# Substitutions in a minibinder against DinB

A histidine in one of the target's helices, with other histidines close by, is the most distinctive residue of this site, which otherwise offers mostly hydrophobic patches and loops bearing arginines. The target is the damage-inducible protein DinB from an Acidobacteriota bacterium, and the binder is an 84-residue helical miniprotein. All structures and binding effects described here are computed, and none is measured.

Target sequence: MPLADAIIAELEREGKSTARILERVPREKFAWKPHEKSMSLGQLAWHIANLPSAALRMLRDGRVEVGKARPAANPDETQDLVEVFHRNLETLKSALLETSDAALMERFSFTRDGEPLTSFPKLGMLRTVLLNHSYHHRGQLTVYLRLLDIPVPAMYGRSADESAFDR

Starting binder: MKKRKKISDEEFLELAEMYDKVVSQQDAILDMLDSDEELPDDDEPLFQEFSEDANAFFEKFMEFWDGDLDDDELDELERYFGLR

In the starting model, the binder's first helix lays L30 against that histidine, target H133, while binder D34 hydrogen-bonds to it and to target H47 and H137. The second helix runs along the target's loop from L117 to P121 and ends near its N-terminus. Each mutant is made from the best design so far, and all substitutions are in the binder.

Mutant 1. It would seem that I29V/F81L lowers predicted affinity for the target. In the first helix, V29 still rests on target F110, as the isoleucine did. In the third, L81 only grazes target R127, like the phenylalanine before it. Binder L33 trades target V66 for V129, and binder R84 loses its backbone hydrogen bond to target R13. Both side chains shrink and may fill space less well, but neither can be blamed alone. The starting design stays.

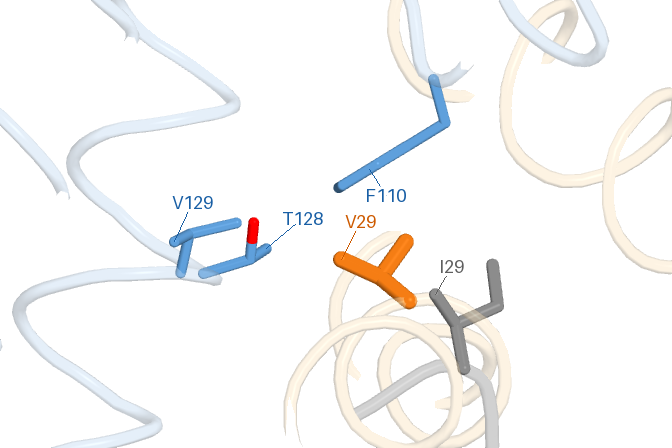
I29V near target F110, T128 and V129, with the old side chain in gray, the new one in orange and target residues in blue. These views use one predicted model apiece and draw its polar contacts as dashes; the description keeps to bonds found in a majority of the models.

Mutant 2. For N55D, the binding outlook is likely neutral. Binder N55, in the second helix, hydrogen-bonds to target R107 and the backbone of target S119. Aspartate forms a salt bridge with R107 and still lies against target F120, but loses the backbone bond. The gain and loss plausibly cancel, and N55 is kept.

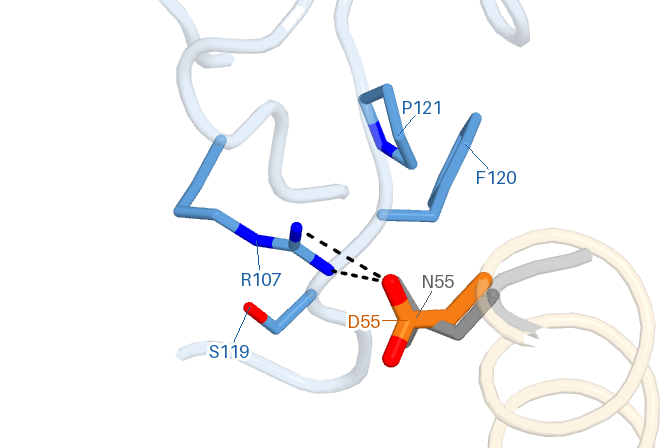
N55D with target R107, S119 and F120.

Mutant 3. One would expect F58H/F81L to bind more weakly than the best design so far. Binder F58, further along the second helix, covers target P121, L123 and G124. Histidine loses G124, and L81 has no lasting contact with the target. A smaller, more polar ring may suit this nonpolar patch poorly, although F81L is common to this mutant and mutant 1 and could account for both declines. Neither substitution is retained.

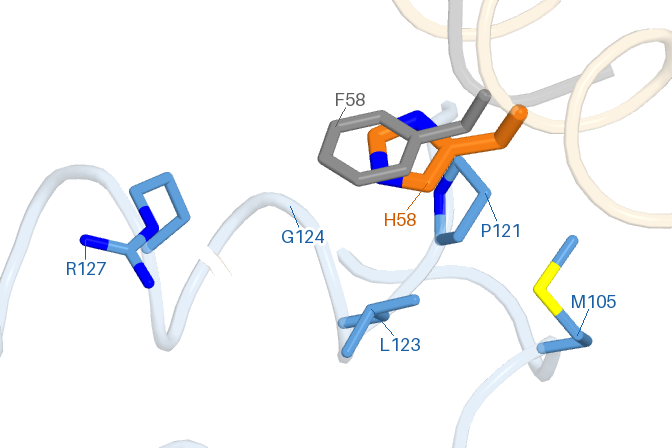
F58H beside target P121, L123 and G124.

Mutant 4. Against the best design so far, D34Q/G82P ranks far lower for predicted binding. The mutant cannot be placed reliably on the target, so there are no new contacts to read. Glutamine removes the carboxylate that bonded to the target's histidines. Proline restricts the binder's tail, where the backbone of G82 bonded to target R127. Either could be disruptive, and both are dropped.

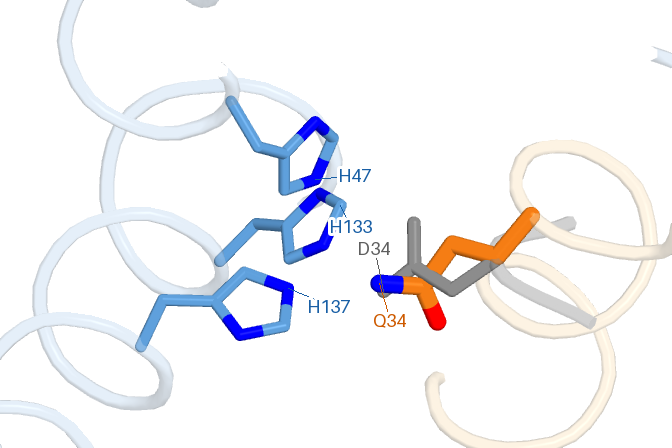
D34Q with target H47, H133 and H137.

Mutant 5. S35D/S51F appears to leave predicted affinity far lower. Again the model settles on no dependable binding mode. Binder S35, in the loop after the first helix, only brushed target R70. Binder S51, in the second helix, sat against target T118 and hydrogen-bonded to the S119 backbone. Phenylalanine cannot make that side-chain bond and may be too bulky there, though S35D is not cleared. The starting design remains the best so far.

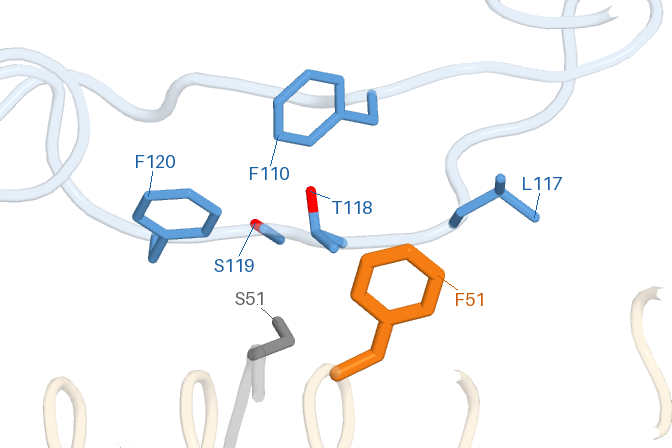
S51F beside target L117, T118, S119 and F120.

Mutant 6. For E44V, the binding outlook is likely positive. Early in the binder's second helix, E44 lay against target L117, whereas valine lies against target R112. That arginine switches its salt bridge from binder D43 to D41 and gains a hydrogen bond to the backbone of binder L39. Binder L33 also reaches target V129. A compact nonpolar side chain may support the arginine's aliphatic stem and help position its charged tip. E44V is carried forward.

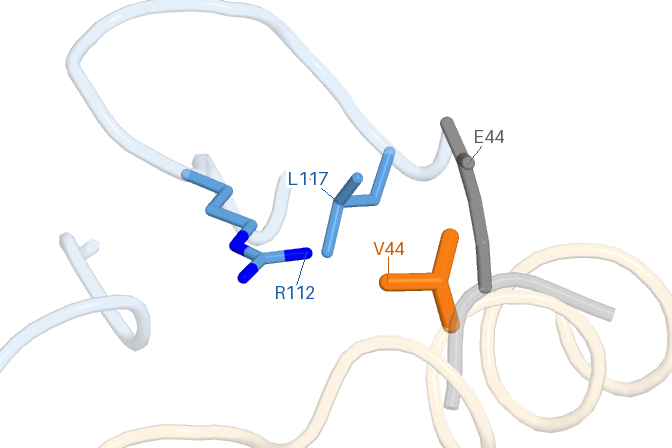
E44V with target R112 and L117.

Mutant 7. One would expect L30T/D34Q to bind much more weakly than the best design so far. Threonine keeps leucine's contact with target H133 but loses target V129. Glutamine still hydrogen-bonds to target H47 and H133, but no longer to H137. D34Q has now appeared in two large declines, which suggests that the histidines favor a short, charged partner. It is never tested alone, however, and lost hydrophobic bulk at binder position 30 may also matter. The pair is discarded.

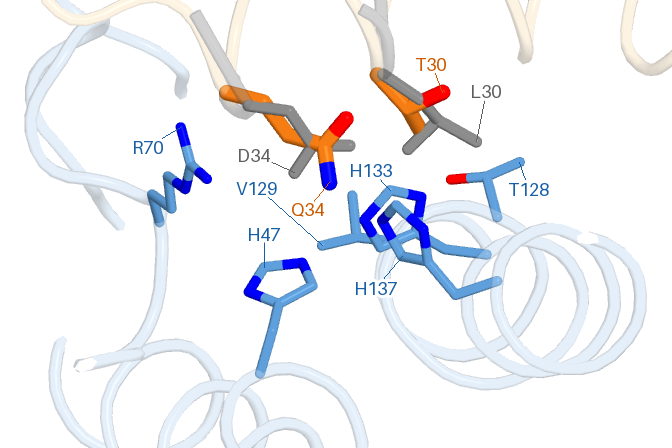
L30T/D34Q with target H47, V129, H133 and H137.

Mutant 8. Compared with the best design so far, L83A ranks about equally for predicted binding. Leucine in the binder's tail only skims target E10, and alanine makes similarly faint contact with target E10, R13 and R127. The larger side chain seems to contribute little, and the design is left as it is.

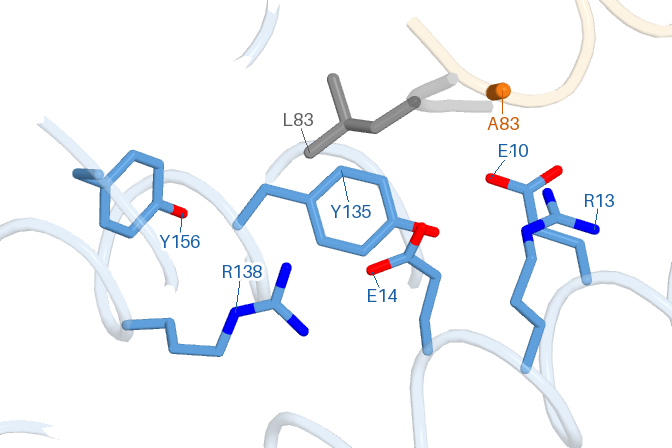
L83A near target E10 and R13.

Mutant 9. It would seem that Y80T leaves predicted affinity where it was. Neither residue at this third-helix position touches the target consistently, which probably explains the tolerance. Binder R84 gains packing against target R13 without evident benefit. Y80 stays.

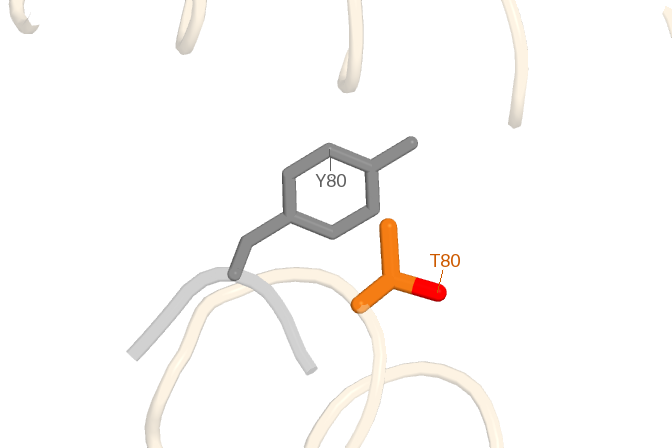
Y80T, with the old binder laid onto the new pose and no target residue close enough to be drawn.

Mutant 10. For Y19R, the binding outlook is likely neutral. The tyrosine, in the binder's first helix, is at the fringe of target R127 and N132, and arginine makes no stable contact. Binder L30 shifts from target V129 to T128, and binder L39 replaces V44 against target R112. These exchanges appear to matter little, and Y19R is not adopted.

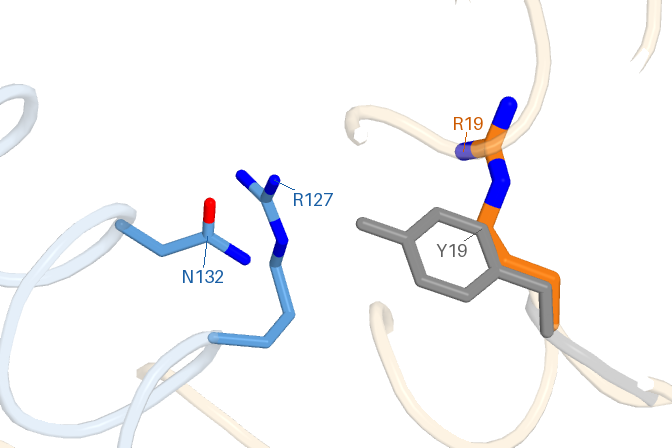
Y19R near target R127 and N132.

Mutant 11. One would expect L30F/F58Y to bind more tightly than the best design so far. Where binder L30 touched target V129 and H133, phenylalanine spreads across target T128, N132, H133 and H136. Y58 keeps the contacts of F58 with target P121, L123 and G124. Some packing is lost elsewhere, including binder I29 on target F110. A broad ring plausibly covers the histidine-bearing helix better than leucine or threonine, but its effect cannot be separated from that of F58Y. Both join E44V.

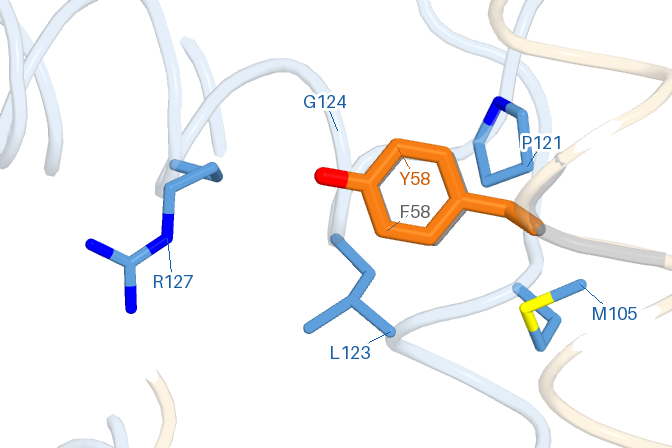
F58Y beside target P121, L123 and G124.

Mutant 12. Set against the best design so far, W65Y/E78L ranks higher for predicted binding. At the end of the binder's second helix, tyrosine keeps tryptophan's hydrogen bond to the target M1 backbone and its contact with target L3, but no longer packs against M1. In the third helix, E78 grazed target M1, and leucine grazes both M1 and L3. Farther away, binder L39 gains packing and a backbone-to-backbone hydrogen bond with target G67. Removing a charge beside nonpolar residues may help, but the local contacts do not clearly explain the gain. Both substitutions are carried forward.

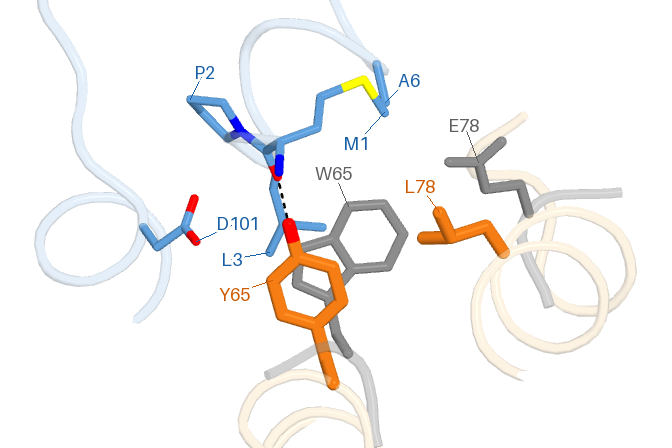
W65Y/E78L with target M1, P2 and L3.

Mutant 13. Q48K seems to leave predicted affinity unchanged. In the binder's second helix, glutamine lightly touches target L117 and T118, and lysine only L117. Neighboring binder F47 picks up both target residues. Position 48 looks peripheral enough to accept a charge, and Q48 is kept.

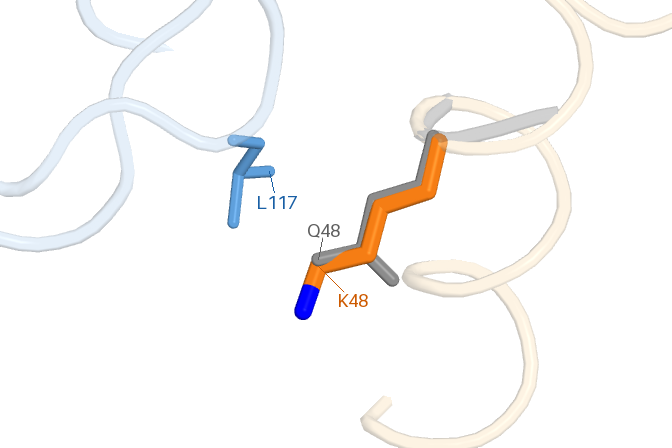
Q48K near target L117.

Mutant 14. For D31E/Q48K, the binding outlook is likely neutral. Neither acid at position 31 of the binder's first helix holds a target contact, and binder K48 and F47 behave as in mutant 13. Lengthening a side chain that does not engage the target apparently adds nothing. The pair is set aside.

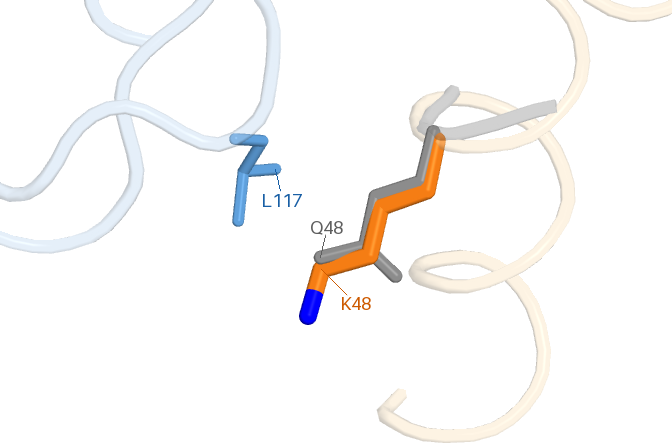
Q48K near target L117 in the D31E/Q48K mutant.

Mutant 15. One would expect F47L to bind about as tightly as the best design so far. Binder F47 rests on target V66 and F110, whereas leucine only brushes target F110, L117 and T118. Binder L33 also loses F110, but binder M32 now covers both V66 and F110, which may compensate. F47 stays.

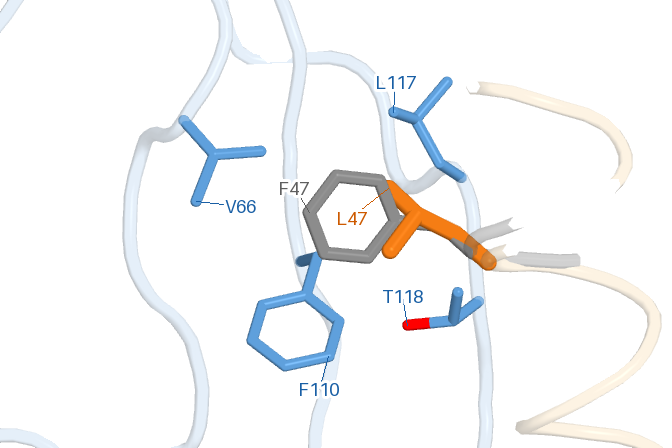
F47L with target V66, F110, L117 and T118.

The best design overall is mutant 12, which carries L30F/E44V/F58Y/W65Y/E78L. It is predicted to bind far better than the starting design, with a confidently modelled interface.

Final binder: MKKRKKISDEEFLELAEMYDKVVSQQDAIFDMLDSDEELPDDDVPLFQEFSEDANAFYEKFMEFYDGDLDDDELDELLRYFGLR

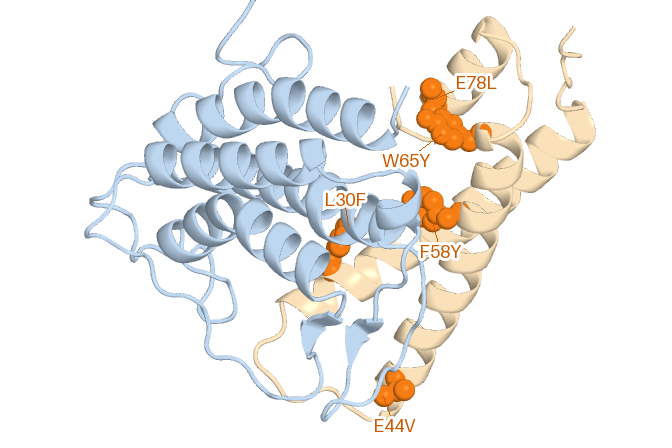
The final complex, with the target in pale blue, the binder in pale orange and side chains that differ from the start as orange spheres.

At the target's histidines, the predictions favor aspartate at binder position 34, bonding to H47, H133 and H137, and an aromatic ring at 30, spanning T128 to H136. Binder Q26 and L33 flank that ring, meeting target N132 and V129 respectively. Near target R112, they favor valine at binder position 44, the one gain traced to a single substitution, with binder D41 supplying the salt bridge.

Along the second helix, the favored design keeps binder F50 and A54 against target F120, and a small hydrogen-bonding residue at 51 beside the target S119 backbone. Asparagine or aspartate at 55 suits target R107. Binder Y58 covers target P121, L123 and G124, while binder M62 and Y65 meet target L3, with L78 nearby. Binder positions 19, 31, 47, 48, 80 and 83 tolerate the substitutions tried.

The predictions argue against glutamine at binder position 34, a small polar residue at 30, a bulky ring at 51, histidine at 58, leucine at 81 and proline at 82. Each appears only in double mutants, so these cautions are provisional, as are the individual merits of F30, Y58, Y65 and L78.